# A nanobody against a Paenibacillus larvae metalloendopeptidase

The surface covered by this nanobody (VHH) has two main parts. One is a helix near the target's N-terminus, which mixes hydrophobic and polar side chains and has aromatic residues from another helix nearby. The other is the end of the C-terminal helix and the tail that follows it. The target is an anthrax toxin lethal factor-related metalloendopeptidase from Paenibacillus larvae, possibly a single domain of that protein.

Target sequence: MKLYTLFHEFGHTVDHLLFDNISLEEEFSEIYEEEKDKITIEDYIKIDSEEFFAGIFGYLYSPYPQIREQIQREAPKTCEFIKNLVENYQPDESTEAA

Starting binder: QVQLVESGGGVVQPGRSLRLSCAASGSIFFDVLMGWYRQAPGKQRELVASILEIIDKINYADSVKGRFTISRDNSKNTMYLQMNSLKPEDTAVYYCYALVILIGGDGSFDSGNYWGQGTQVTVSS

Modelled complex:
Amino acid sequence: MKLYTLFHEFGHTVDHLLFDNISLEEEFSEIYEEEKDKITIEDYIKIDSEEFFAGIFGYLYSPYPQIREQIQREAPKTCEFIKNLVENYQPDESTEAA
Amino acid sequence: QVQLVESGGGVVQPGRSLRLSCAASGSIFFDVLMGWYRQAPGKQRELVASILEIIDKINYADSVKGRFTISRDNSKNTMYLQMNSLKPEDTAVYYCYALVILIGGDGSFDSGNYWGQGTQVTVSS
């Protein structure tokens, strides 16, 4: 079963441009190290924290309910981290951030 | 390449309404975040309203809550800002903004930030 490539790239855009490379921050890196070996859905996204964020994001917001349920079961902390980011997103009040 | 074109600005009296439109065109893209910003003379550009597409989360600046409404018509690839009860403090150039995913000619994906040219809104007696 393959993640739709668009959803994965959506995850990278969210990570890098909305949240300023949050997948590289210590909090997420610790979650990545804890959960990277618990997922069964795809091996490629285990290679680093950036790919893990993007891949899990793509599965979490996938149109396929069974995939969403599987990834939340396998990587619950990563999924909660991503959901909290997205649900609490506050755009920058000024445009000085690029 | 994406192009954003604003329309609907003008000169109005305090208490009146305006509706701004932002039409998007160009390369094939998917929205991540869309929004309206404004810049008054001598001030920094500031957020007015935004939509985070993945969860349809709408945010407003405190100064416009209850008066302005952001909305979107996906069939027309157009975003709107309904501005009611306009005040002199709302006088500014209003810009639409989009953060998008682009599909390259080789099938690759990239991200892009795009701004419109701006439309002037003037609220004056």

Numbering runs sequentially along each chain and follows no antibody scheme. All structures and effects on binding here are computed predictions, not measurements.

At the start, the binder's CDR1 and CDR3 loops lie along the first helix, from target Thr5 to Leu18. CDR2 meets target Phe57, Tyr61 and the region around Tyr89, while the framework rests against the tail. Each design edits the binder and is compared with the working design, the best one so far.

## L33E

Binder Leu33, in CDR1, packs against target Leu18 and Tyr89. A first look suggests that L33E helps predicted binding, and it enters the working design.

Glu33 gives up Leu18 but stays against Tyr89 and now hydrogen-bonds to it. Binder Tyr37 and Lys57 also gain hydrogen bonds to the target backbone, at Asp92 and Tyr89 respectively. These polar links may outweigh the packing lost here and in CDR2.

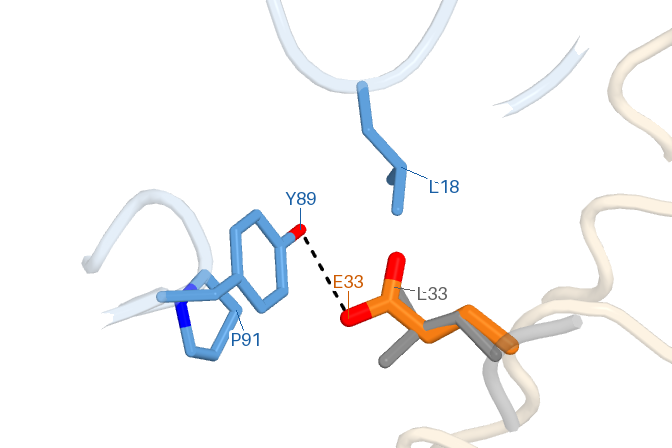
L33E beside target Leu18, Tyr89 and Pro91, with the old side chain gray, the new one orange and target residues blue. Each close-up shows one of several predicted models, with close polar atoms joined by dashes; only those that persist from model to model count as bonds in the text.

## D31V/F109Y

Binder Asp31 only grazes target Phe10, while Phe109 in CDR3 lies across target Met1, Thr5, Leu6 and Glu9. Against the working design, D31V/F109Y keeps predicted affinity near baseline, and the pair is set aside.

Val31 remains peripheral. Tyr109 holds only Thr5 and Glu9, but binder Phe29 picks up Leu6, which may compensate.

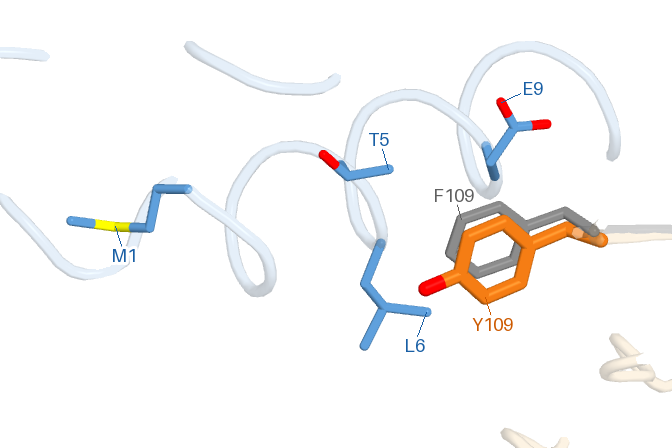
F109Y with target Met1, Thr5, Leu6 and Glu9.

## D31S/I101V

Binder Asp31 sits at the edge of target Phe10, and Ile101 in CDR3 contacts target Leu6 and Phe10. With D31S/I101V, predicted binding improves, so both edits are carried forward.

Ser31 still makes little contact. Val101 keeps Phe10 and trades Leu6 for Glu9 and Thr13, while binder Gln44 reaches target Ser94. The shorter side chain may sit more comfortably on the helix, and removing a negative charge could help against an acidic target. The two contributions cannot be separated.

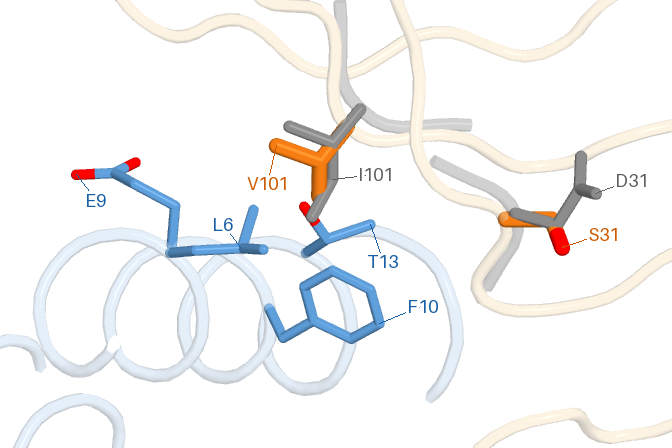
I101V and D31S with target Leu6, Glu9, Phe10 and Thr13.

## E33Q

Binder Glu33 packs against target Tyr89 and hydrogen-bonds to it. Were the binder to take on E33Q, the expected result would be a loss of binding, so Glu33 stays.

Gln33 makes the same contacts, which leaves the difference unexplained. An amide and a carboxylate can form hydrogen bonds of different strength, but that is only a possibility here.

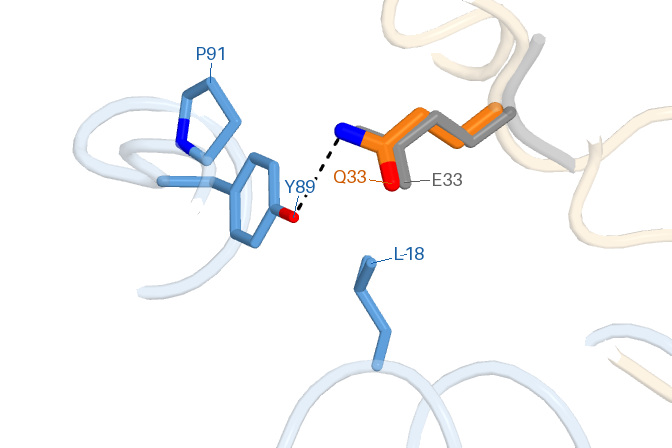
E33Q with target Leu18, Tyr89 and Pro91.

## V32M

Binder Val32, in CDR1, rests on target Phe10 and Thr13. The modeled complex suggests that V32M leaves binding essentially unchanged, and the working design keeps valine.

Met32 retains only Phe10. Elsewhere, binder Ile54 gains target Val86 and binder Val101 loses target Glu9. The longer side chain appears to rearrange packing without net benefit.

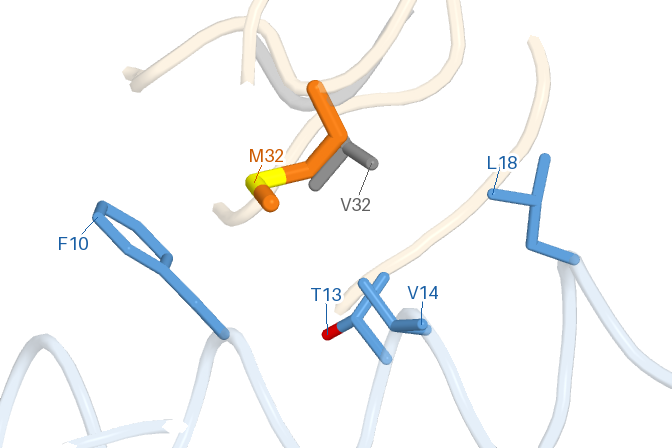
V32M with target Phe10, Thr13, Val14 and Leu18.

## N113A

Binder Asn113, in CDR3, just brushes target Leu17. At a glance, N113A looks neutral for predicted binding, and it is not adopted.

Ala113 has no consistent contact with the target. The asparagine probably contributes too little for its removal to matter.

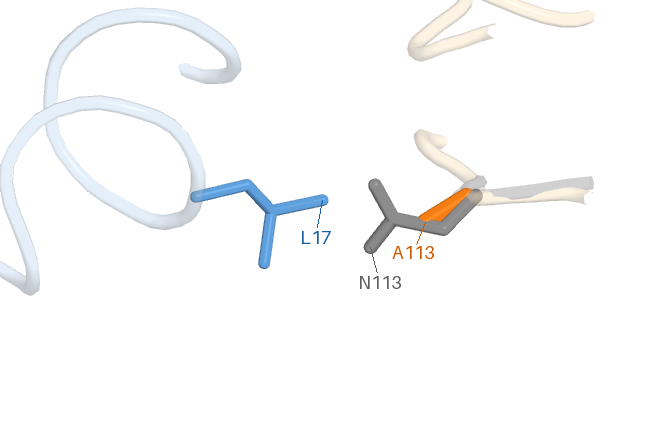
N113A near target Leu17.

## I54K/I55F/L99G

In CDR2, binder Ile54 contacts target Phe57 and Tyr61, and Ile55 contacts target Val86 and Glu87. Binder Leu99 in CDR3 covers target Thr13, Leu17 and Leu18. Relative to the working design, I54K/I55F/L99G sharply lowers predicted affinity and is discarded.

No reliable binding pose emerges, so the new contacts are unknown. Lysine brings charge to an aromatic patch, phenylalanine adds bulk, and glycine removes a hydrophobic side chain. Any or all could be responsible.

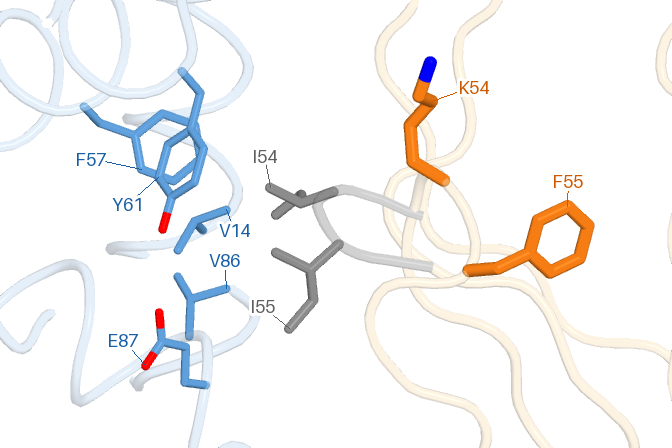
I54K and I55F, laid onto the earlier design's pose, with target Val14, Phe57, Tyr61, Val86 and Glu87.

## L99I

Binder Leu99 spans target Thr13, Leu17 and Leu18. With L99I, modeled binding strengthens, and the edit joins the working design.

Ile99 releases Thr13 but keeps both leucines. Binder Ser111 now also reaches target Leu17, and binder Gln44 hydrogen-bonds to target Glu96. Isoleucine is as large as leucine but branches closer to the backbone, so the gain probably reflects shape.

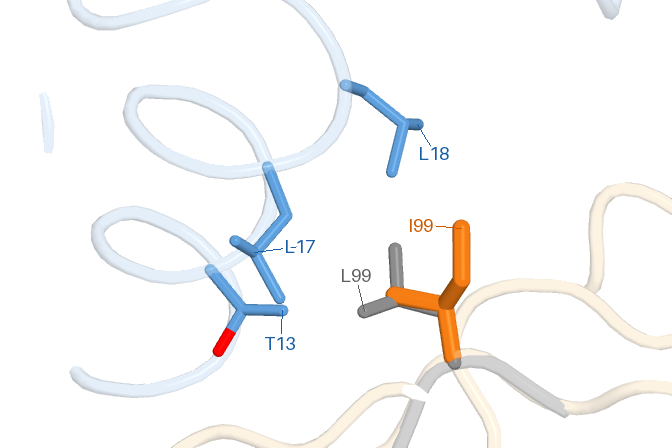
L99I with target Thr13, Leu17 and Leu18.

## I54M/F109L

Binder Ile54 sits against target Phe57 and Tyr61, and binder Phe109 against target Thr5, Leu6 and Glu9. Adopting I54M/F109L would bring a large predicted loss of binding, so neither edit is kept.

Met54 exchanges Tyr61 for Val86. Leu109 keeps its predecessor's partners and adds Met1, while binder Ser111 loses target Leu17. Leaving Tyr61 or giving up a flat ring may be costly, but the pair does not show which.

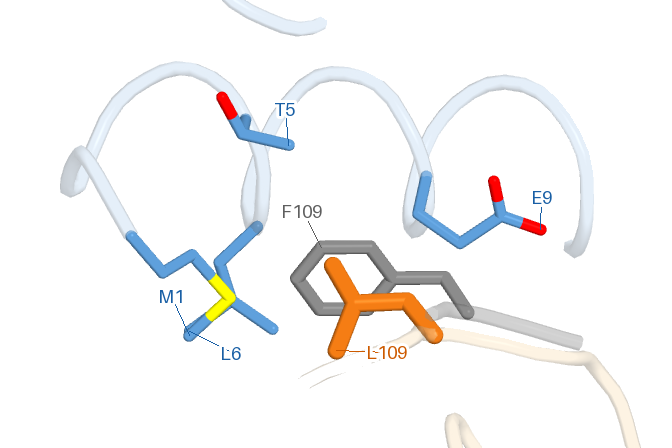
F109L with target Met1, Thr5, Leu6 and Glu9.

## F30H/E33N

Binder Phe30 touches target Leu6 and Phe10, and binder Glu33 hydrogen-bonds to target Tyr89. In the modeled complex, F30H/E33N binds about as well as the working design, which stays as it is.

His30 keeps both partners. Asn33 retains the hydrogen bond but moves its packing from Tyr89 to Leu18, a target residue that binder Val32 and Ile99 both lose. Shorter polar residues may therefore serve at position 33, although the second edit could mask a cost.

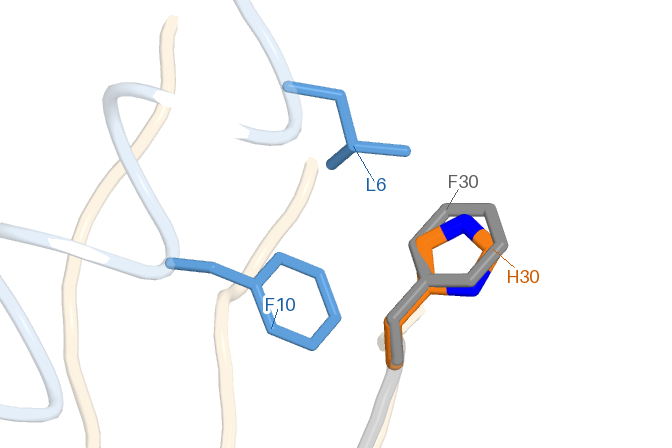
F30H with target Leu6 and Phe10.

## G104D

Binder Gly104, in CDR3, has no persistent contact with the target. On inspection, G104D appears to hurt predicted binding badly, and glycine is retained.

Asp104 has no steady partner either, and the only new contact is between binder Ile54 and target Phe10. Contacts do not explain the loss. The loop may need a backbone conformation that favors glycine, or the added charge may be unwelcome.

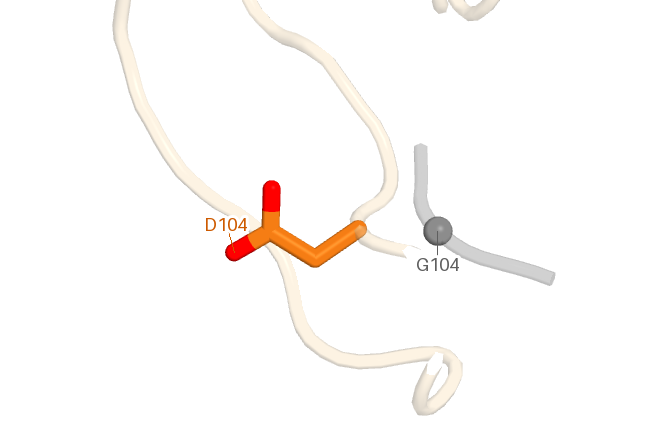
G104D, with the old binder laid onto the new pose and no target residue close enough to draw.

## F109P

Binder Phe109 lies over target Thr5, Leu6 and Glu9. Taking the working design as the baseline, F109P greatly reduces predicted affinity and is dropped.

Pro109 reaches only Met1 and Glu9. Proline cannot cover the helix as an aromatic ring does, and it constrains the loop backbone. Either effect could account for the result.

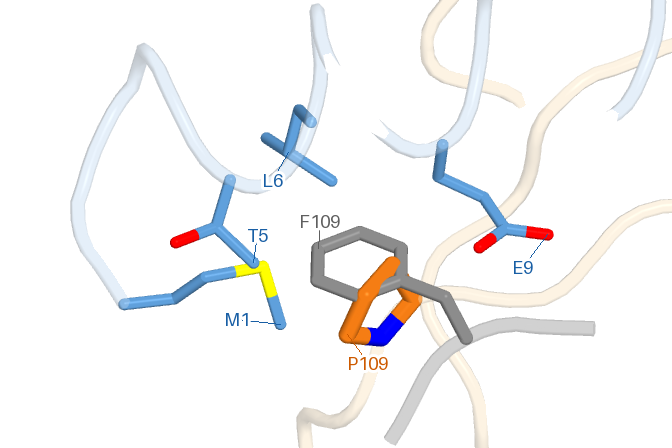
F109P with target Met1, Thr5, Leu6 and Glu9.

## E33L

Binder Glu33 both packs on and hydrogen-bonds to target Tyr89. With E33L, which restores the starting residue, predicted binding weakens, so the working design keeps glutamate.

Leu33 contacts Leu18 and Tyr89 again but cannot form the side-chain hydrogen bond. Glutamate has now beaten leucine in two backgrounds, suggesting that the bond contributes, though the glutamine result shows that it is not the whole explanation.

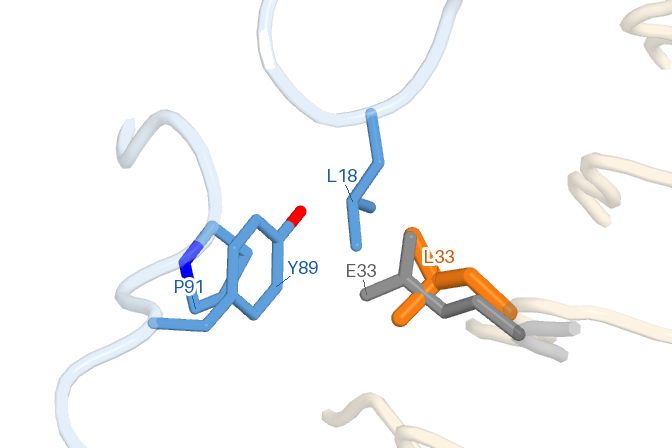
E33L with target Leu18, Tyr89 and Pro91.

## F30N

Binder Phe30 rests against target Leu6 and Phe10. Were the binder to take on F30N, no real change in binding would be expected, and the edit is left out.

Asn30 touches the same two residues despite being smaller and polar. This position apparently does not need an aromatic ring.

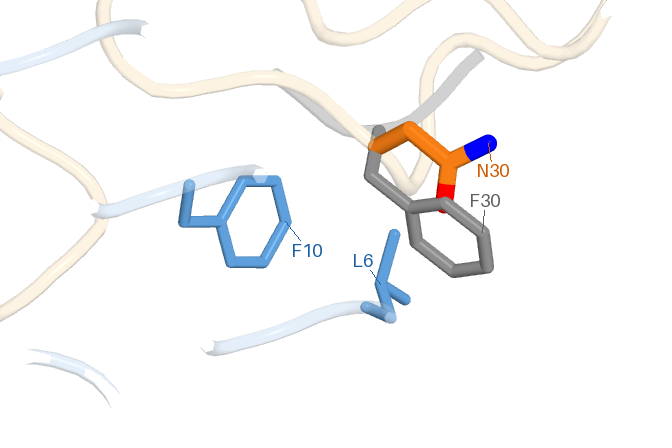
F30N with target Leu6 and Phe10.

## S31P/I55L

Binder Ser31 lightly touches target Phe10, and binder Ile55 packs against target Val86. The modeled complex suggests that S31P/I55L loosens binding, so neither edit is carried forward.

Both new residues keep the old contacts, while binder Gln44 loses its hydrogen bond to target Glu96. Local contacts offer little explanation. Proline may strain CDR1, or leucine may fit Val86 less closely.

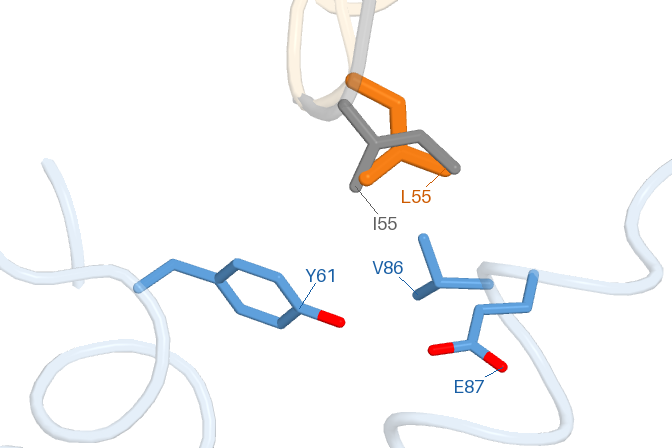
I55L with target Tyr61, Val86 and Glu87.

## G112F

Binder Gly112, in CDR3, skims target Leu17. A quick assessment finds G112F very damaging to predicted binding, and it is rejected.

Phe112 finds no steady partner. Binder Val101 loses target Glu9, and binder Trp115 loses target Thr95. These losses at separate sites suggest that the bulky ring disturbs how CDR3 sits.

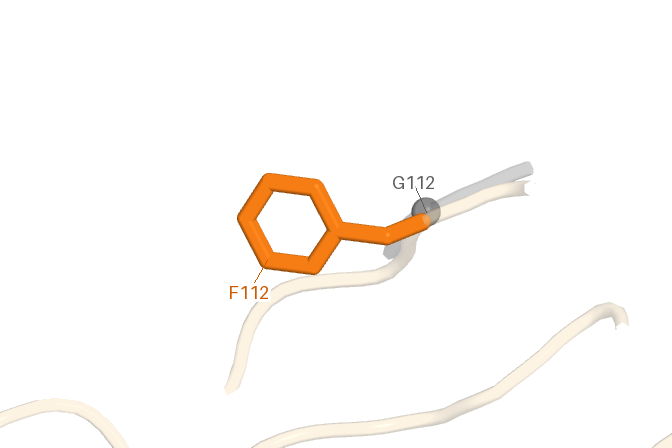
G112F, with no target residue close enough to draw.

## F30Y/V100A/S111E

Binder Phe30 contacts target Leu6 and Phe10, and binder Val100 only grazes target Thr13. Binder Ser111 hydrogen-bonds to Thr13 and packs against it and target Leu17. Compared with the working design, F30Y/V100A/S111E raises predicted affinity, and all three edits are kept.

Tyr30 and Ala100 reproduce the old contacts. Glu111 hydrogen-bonds to the side chain and backbone of Thr13 and also to target His16, while packing against both and Leu17. Its longer reach is a plausible source of the gain, but no design tests it alone.

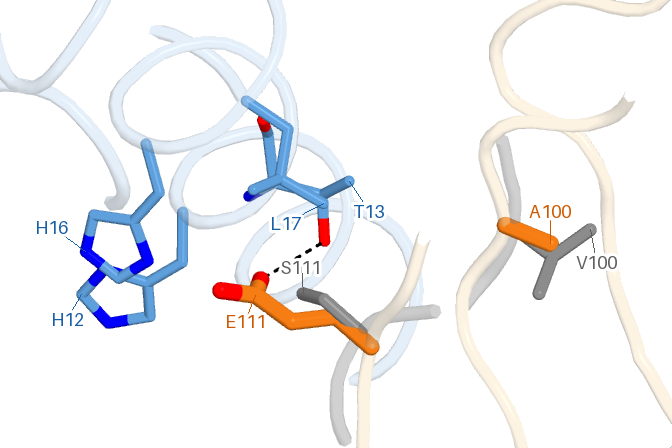
S111E and V100A with target His12, Thr13, His16 and Leu17.

## G112N

Binder Gly112 makes only glancing contact with target Leu17. With G112N, computed binding holds steady, and the working design is unchanged.

Asn112 remains at the edge of Leu17. Glycine is thus not essential here, and the trouble with phenylalanine more likely comes from its bulk or backbone preferences.

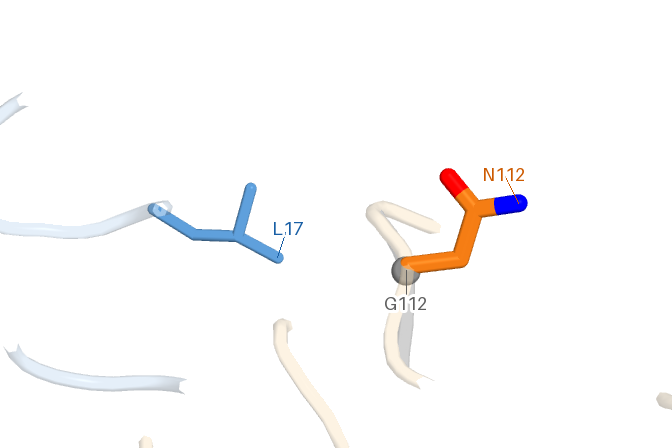
G112N near target Leu17.

## D106G

Binder Asp106, in CDR3, has no stable target contact. Introducing D106G would leave predicted binding much the same, so aspartate stays.

Gly106 also lacks a partner, and binder Arg45 loses target Ala97 at no evident cost. The side chain at 106 probably matters little to the interface.

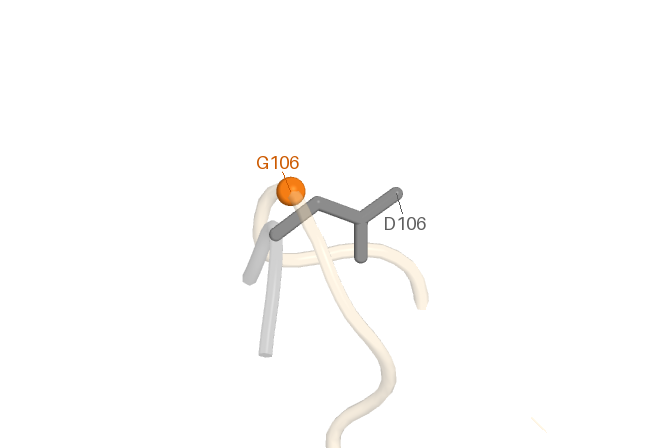
D106G, with no target residue near enough to draw.

## The resulting binder

The best design overall carries F30Y/D31S/L33E/L99I/V100A/I101V/S111E. It is predicted to bind far better than the starting nanobody, with a confidently modeled interface.

Final binder: QVQLVESGGGVVQPGRSLRLSCAASGSIFYSVEMGWYRQAPGKQRELVASILEIIDKINYADSVKGRFTISRDNSKNTMYLQMNSLKPEDTAVYYCYAIAVLIGGDGSFDEGNYWGQGTQVTVSS

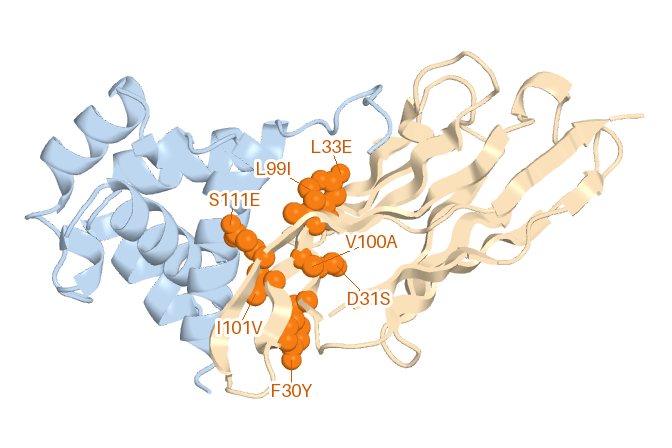
The whole final complex, with the target pale blue, the binder pale orange and side chains that differ from the start as orange spheres.

## What this target wants from a binder

Along the first helix, the predictions favor compact, branched hydrophobic residues: binder Ile99 on target Leu17 and Leu18, and binder Val32 and Val101 on target Phe10. They also favor an aromatic ring at binder position 109, over target Thr5, Leu6 and Glu9. In CDR2, binder Ile54 covers target Phe57 and Tyr61, and Ile55 covers target Val86. Every design that changes either isoleucine fares worse, though always with other edits present.

The favored polar contacts are binder Glu33 with target Tyr89 and, with less direct evidence, binder Glu111 with target Thr13 and His16. The framework holds the target's tail through hydrogen bonds from binder Tyr37, Arg45 and Leu47, none of which is tested by an edit.

Binder positions 30, 106 and 113 appear tolerant. The predictions argue against leucine or glutamine at 33, aspartate at 104, proline at 109 and phenylalanine at 112. Positions 104 and 112 deserve particular care, because a residue with little or no target contact may still shape the loop that carries much of the interface.